# A Nanobody on the Strands of a Single-Stranded DNA-Binding Protein

## An arginine among strands

The target offers an arginine on one of its strands: long, positively charged, and bordered by both greasy and polar neighbours. It belongs to a single-stranded DNA-binding protein from Nitrospira, and the binder was a nanobody. Structures and effects on binding alike were computed, never measured.

Target sequence: MTYAHVELVGRVATTPVCAAVGARRVTNLRVAIDRPIQATRPGHTPPLFLSVCIWDHALDHQLPSLTKGQTVKVTGRLDTRTSAHTGLTYTHVVTDHIELMPPEVHRRAA

Starting nanobody: QVQLQESGGGLVQAGGSLRLSCAASGHTISGYDMGWFRQAPGKEREFVGAIFWRGGDTSYADSVKDRFTISRDNAKNTVYLEMNNLKPEDTAVYYCAAVQDYGPLFGLADGYDYWGQGTQVTVSS

Residues are numbered sequentially along each chain, not by an antibody scheme. The arginine is the target's R81. In the starting model, the binder's D113 formed a salt bridge with it, while D110 paired with the target's R30. Both aspartates belong to CDR3, the loop that made most of the contacts. Its F106 lay against the target's V17, C18, A19 and V26, and F47 and F52 added contacts with V17 and V21. Each candidate below altered the template, meaning the best design so far.

## CDR2 and the middle of CDR3

The first candidate combined F52→W, D57→F and F106→Y. It was predicted to bind far more weakly, so the template stayed. F52 had touched the target's V21, D57 had sat near A20, and F106 had filled the greasy patch. No reliable pose emerged for the new side chains. Tyrosine's added hydroxyl may have suited that patch poorly, but three changes came together and none can be blamed alone.

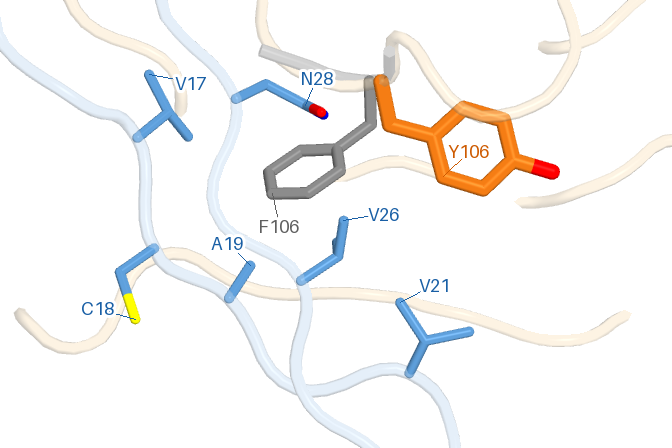
F106→Y, with the old side chain in gray, the new one in orange, and the target's V17, C18, A19, V21, V26 and N28 in blue. Dashes in these pictures mark polar contacts in a single prediction; the text goes by what most predictions agree on, which may be fewer bonds.

The next candidate paired D57→S with G111→I. The changes were predicted to be harmless, with no real gain, and were not kept. Neither new residue held a steady contact. Elsewhere, L105 gained contact with the target's S51 while D113 lost its salt bridge with R81, a trade that may have roughly balanced.

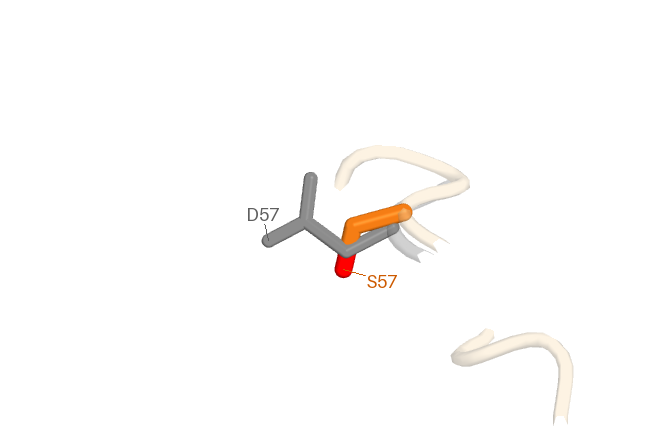
D57→S, with the old binder laid onto the new pose; no target residue is close enough to be drawn.

G107→R and D110→P were then tried together, and the pair was predicted to be severely damaging. The template was unchanged. G107 had bonded through its backbone to the target's N28, and D110 had paired with R30 and hydrogen-bonded to S51 and R81. The new contacts could not be modelled with confidence. Proline has no charge to offer R30, a likely part of the loss, though the bulky arginine may share the blame.

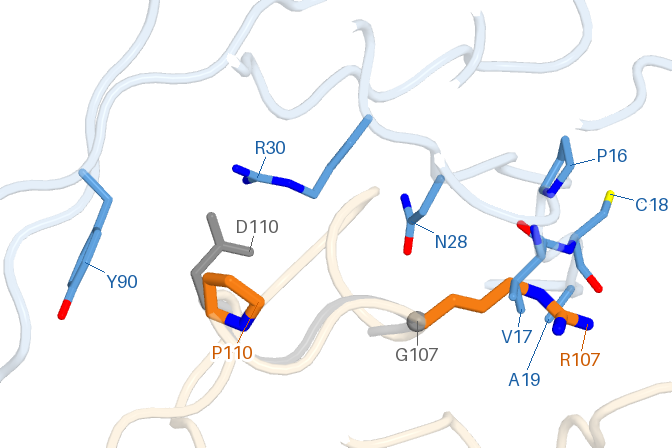
G107→R and D110→P, laid onto the earlier design's pose, with the target's P16, V17, C18, A19, N28, R30 and Y90.

L105→D came alone, and predicted affinity decreased sharply; leucine was retained. L105 had rested against the target's H92, whereas the aspartate had no dependable placement. Swapping a greasy side chain for a charged one probably cost contact in this template.

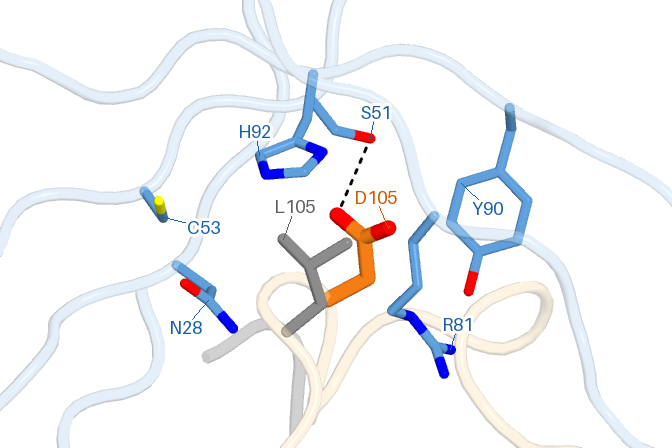
L105→D beside the target's N28, S51, C53, R81, Y90 and H92.

S59→R and Y112→R made up the next candidate, which ranked worse and was dropped. S59 had sat at the edge of the target's C18 and A19, and Y112 near R81. The arginines' positions were uncertain, but a positive charge near R81 could plausibly be repelled.

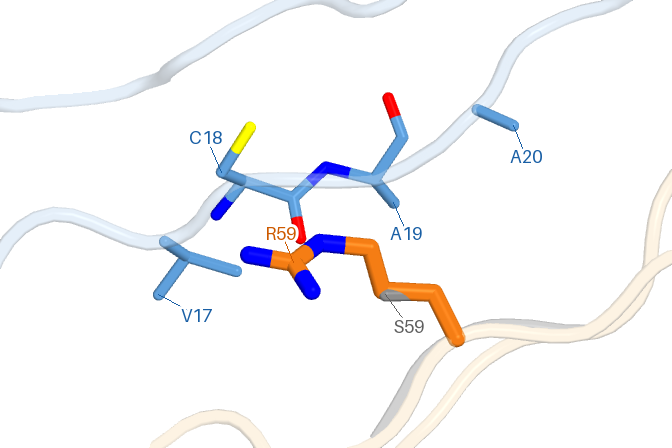
S59→R, laid onto the earlier design's pose, with the target's V17, C18, A19 and A20.

F106→E arrived with G107→N, and the two were predicted to be very harmful together. Neither was carried forward. They replaced the phenylalanine in the greasy patch and the glycine bonded through its backbone to N28. No trustworthy pose showed what followed. A charged glutamate would be expected to fit poorly among valines and alanines, although the asparagine's share is unknown.

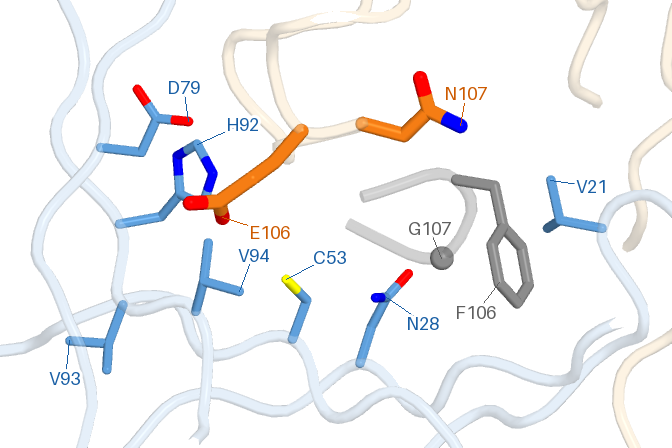
F106→E and G107→N, laid onto the earlier design's pose, with the target's V21, N28, C53, D79, H92, V93 and V94.

## CDR3 from Y102 to D113

G103→A and G111→D were predicted to be tolerated, leaving affinity about level and the template as it was. D111 formed a salt bridge with the target's R30, while A103 came only loosely near R81. The pose also shifted: F47, W53 and Y60 gained contacts with A19, A84 and A20, but P104 and G107 lost backbone hydrogen bonds to N28, and L108 left R30. The new charge pair was perhaps offset by those losses.

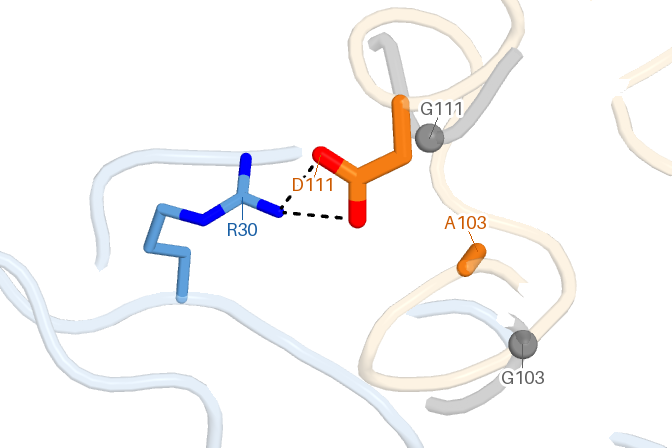
G103→A and G111→D, with the old binder laid onto the new pose and the target's R30 drawn.

With G111→A and D113→I, the candidate was predicted to bind more weakly and was set aside. G111 had made only slight contact with R81; D113 had paired with R81 and touched S83. The replacements had no confident placement. Isoleucine cannot supply the lost negative charge, a reasonable suspect, but the alanine was not tested apart.

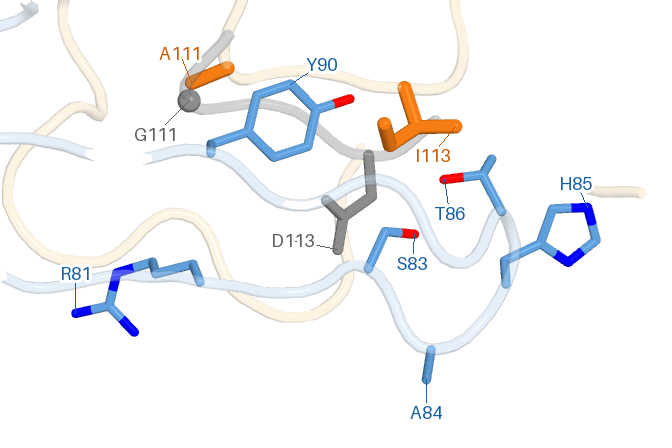
G111→A and D113→I beside the target's R81, S83, A84, H85, T86 and Y90.

Y102→L, a single change, was predicted to be advantageous and entered the template. Y102 had lain against the target's R81, yet L102 kept no steady contact at all. The listed contacts do not explain the gain.

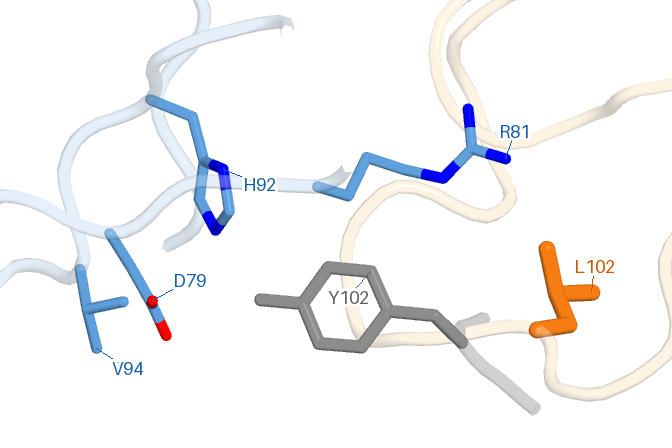
Y102→L beside the target's D79, R81, H92 and V94.

On this new template, L108→T and D113→Y together ranked far worse and were discarded. L108 had covered the target's N28, R30 and S51. D113 now bonded to S83 and to the backbone of A84 as well as pairing with R81. What replaced these contacts was unclear. Threonine offers less greasy surface and tyrosine no negative charge, so either change could have hurt.

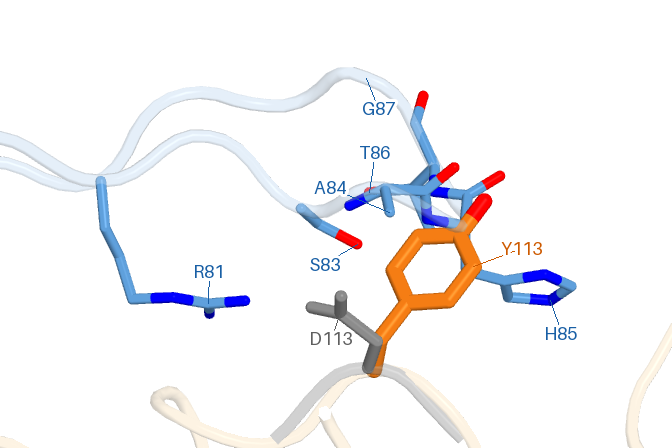
D113→Y, laid onto the earlier design's pose, with the target's R81, S83, A84, H85, T86 and G87.

F106→Y returned, now beside D113→M, and predicted affinity fell steeply. Both original residues stayed. F106 had been resting on the target's A19, V21 and V26, and D113 had kept its bonds around R81, S83 and A84. The model gave no firm new contacts. Methionine's missing charge and tyrosine's extra polarity are both plausible causes, and the pairing hides which mattered more.

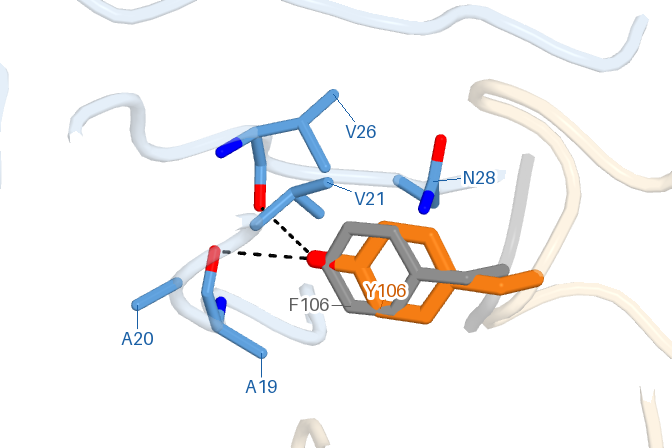
F106→Y beside the target's A19, A20, V21, V26 and N28.

T58→I and L108→F were predicted to be helpful, and both joined the template. T58 had made slight contact with the target's A20, which I58 did not steadily keep. F108 held N28, R30 and S51 and added L29 and V52. S59, P104 and L105 also gained contacts, while D110 lost its hydrogen bond to S51. The broader aromatic ring probably helped, though T58→I was never separated from it.

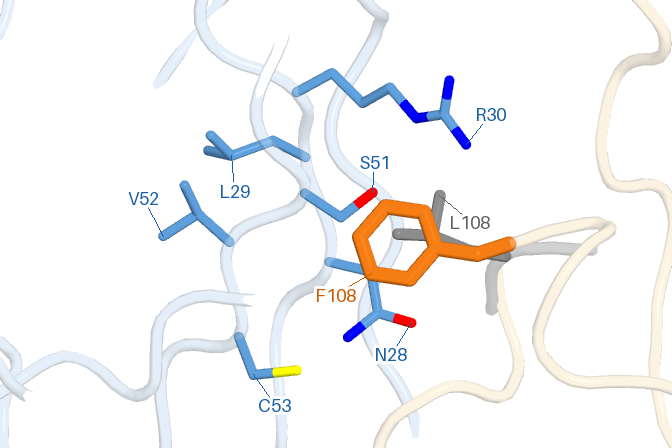
L108→F beside the target's N28, L29, R30, S51, V52 and C53.

Y112→D with D113→S was predicted to be badly damaging, and the template held. Y112 had only brushed R81, while D113 had been bonded to R81, S83 and A84. The altered loop could not be placed reliably. Moving the acid one position along may not have preserved the charge pairing, but the two effects cannot be divided.

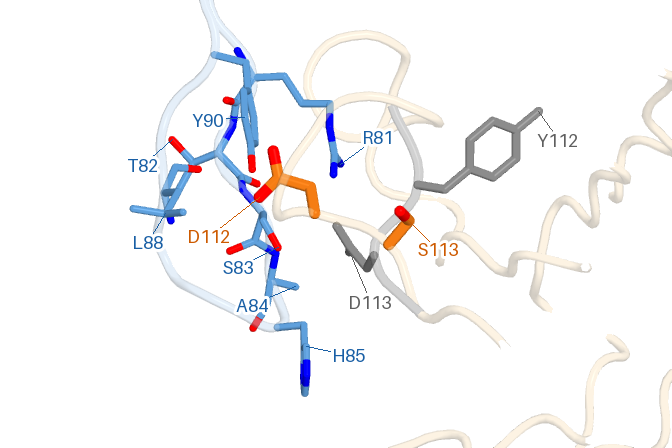
Y112→D and D113→S, laid onto the earlier design's pose, with the target's R81, T82, S83, A84, H85, L88 and Y90.

## CDR3 and CDR2 around N28 and H92

L105→D was tried again, this time with G111→I, and the candidate was predicted to bind more tightly. Both changes were kept. D105 stayed against the target's H92 but left R81, while I111 touched R81 and Y90. Y60 and D62 gained backbone hydrogen bonds to A20 and C18; F52, S59 and P104 each lost a contact. Isoleucine's added greasy surface may have helped. L105→D had looked very harmful alone in the first template, so its effect appears to depend on its surroundings.

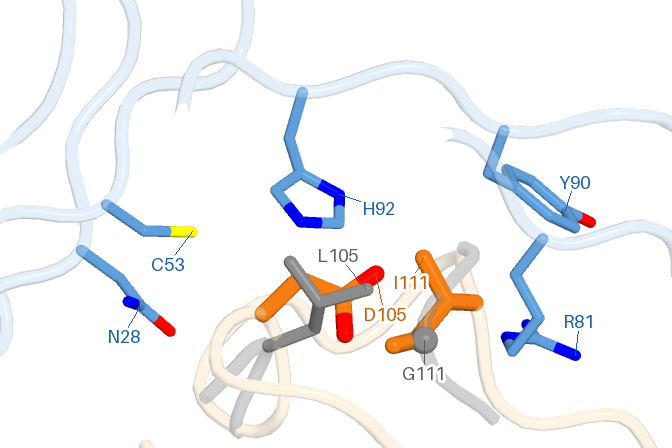
L105→D and G111→I beside the target's N28, C53, R81, Y90 and H92.

G107→D, alone, was predicted to be severely harmful and was rejected. The glycine had bonded through its backbone to the target's N28; the aspartate's contacts were unresolved. Adding both size and charge where there had been no side chain is the likeliest problem.

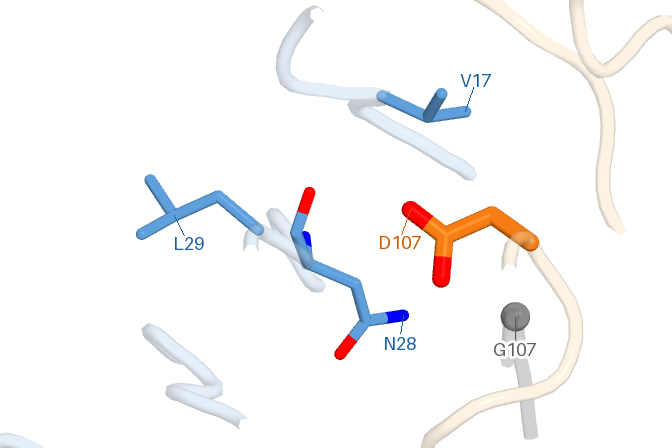
G107→D, laid beside the target's V17, N28 and L29.

F106→V, also alone, ranked worse, so phenylalanine stayed. V106 bonded through its backbone to N28 but lost F106's contacts with A19, V21 and V26. F52 regained V21 and D110 touched Y90, while Y60 and Y114 lost hydrogen bonds to A20 and H85. The smaller side chain probably filled the patch less well.

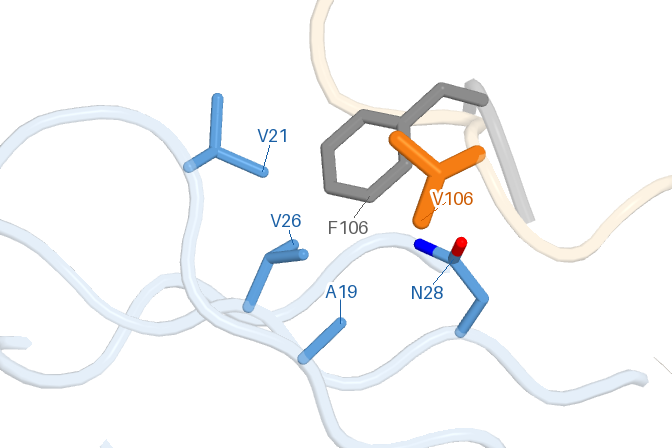
F106→V beside the target's A19, V21, V26 and N28.

S59→G and F108→K formed a candidate predicted to bind far more weakly; neither was adopted. S59's side chain had bonded to the backbone of A20, and F108 had covered N28, L29, R30 and S51. Neither replacement had a dependable pose. Lysine's positive charge near the target's R30 was probably unfavorable, though the pair leaves some doubt.

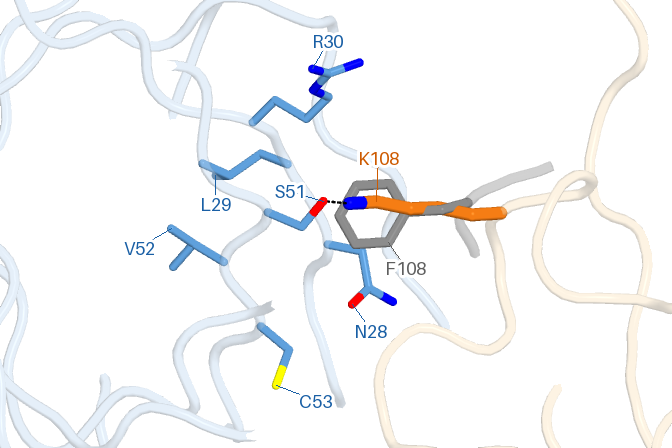
F108→K beside the target's N28, L29, R30, S51, V52 and C53.

S59→G came back with V99→A and G107→A, and predicted affinity increased. All three changes entered the template. G59 stayed only loosely near A20 and V21, and A99, like V99, just reached R81. A107 kept the backbone bond to N28 and added contact with V17 and N28. D105 also gained a hydrogen bond to H92, and F106 a backbone bond to N28. Alanine's small greasy side chain may have contributed, but no single change can claim the gain.

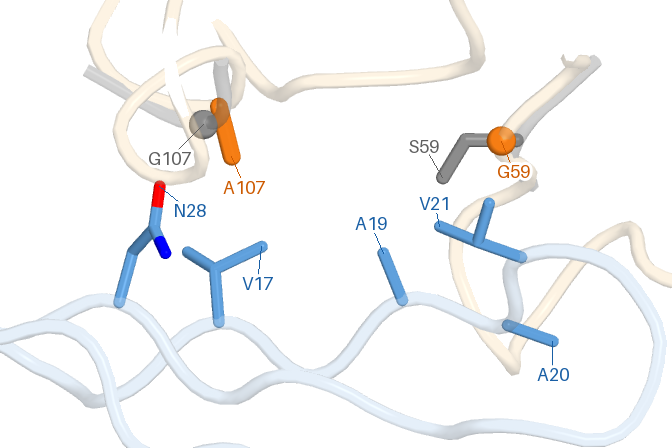
S59→G and G107→A beside the target's V17, A19, A20, V21 and N28.

That last candidate was the best overall, predicted to bind far more tightly than the starting design. It carried T58→I, S59→G, V99→A, Y102→L, L105→D, G107→A, L108→F and G111→I.

Final nanobody: QVQLQESGGGLVQAGGSLRLSCAASGHTISGYDMGWFRQAPGKEREFVGAIFWRGGDIGYADSVKDRFTISRDNAKNTVYLEMNNLKPEDTAVYYCAAAQDLGPDFAFADIYDYWGQGTQVTVSS

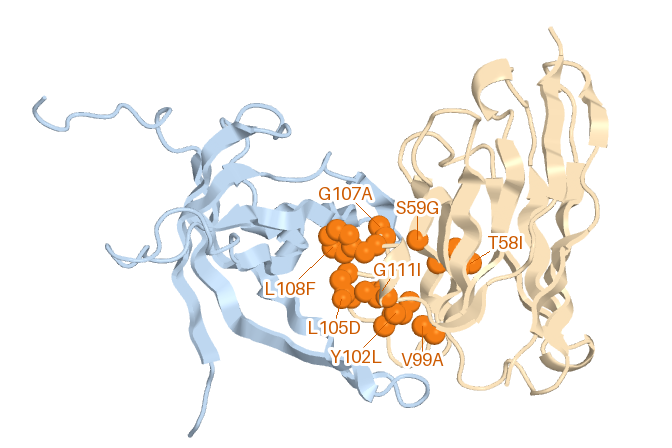
The whole final complex, with the target in pale blue, the binder in pale orange, and the side chains that differ from the start as orange spheres.

## What this target wants from a binder

The predictions favored a large, purely greasy aromatic at 106, against the target's A19, V21 and V26. Valine there was predicted to be worse on its own; tyrosine and glutamate also fared badly, but always in company. Position 108 favored phenylalanine over N28, L29, R30 and S51, with threonine and lysine looking poor in paired tests.

Position 107 favored something small and uncharged. Aspartate alone was very harmful, and alanine sat in the best design with the backbone bond to N28 intact. Aspartate at 113 was worth keeping near R81, S83 and H85: every uncharged replacement accompanied a loss, though never alone. D110 paired with R30 in the final model, and its only replacement, proline, came with another change.

Position 105 depended on context, with aspartate favored near H92 only in the later template. Isoleucine at 111 looked useful there too, beside Y90, but had been neutral earlier. Leucine at 102 helped for reasons the contacts do not show. Overall, the predictions favored greasy bulk over the valine and alanine patch, negative charge near the arginines, and no added positive charge beside them.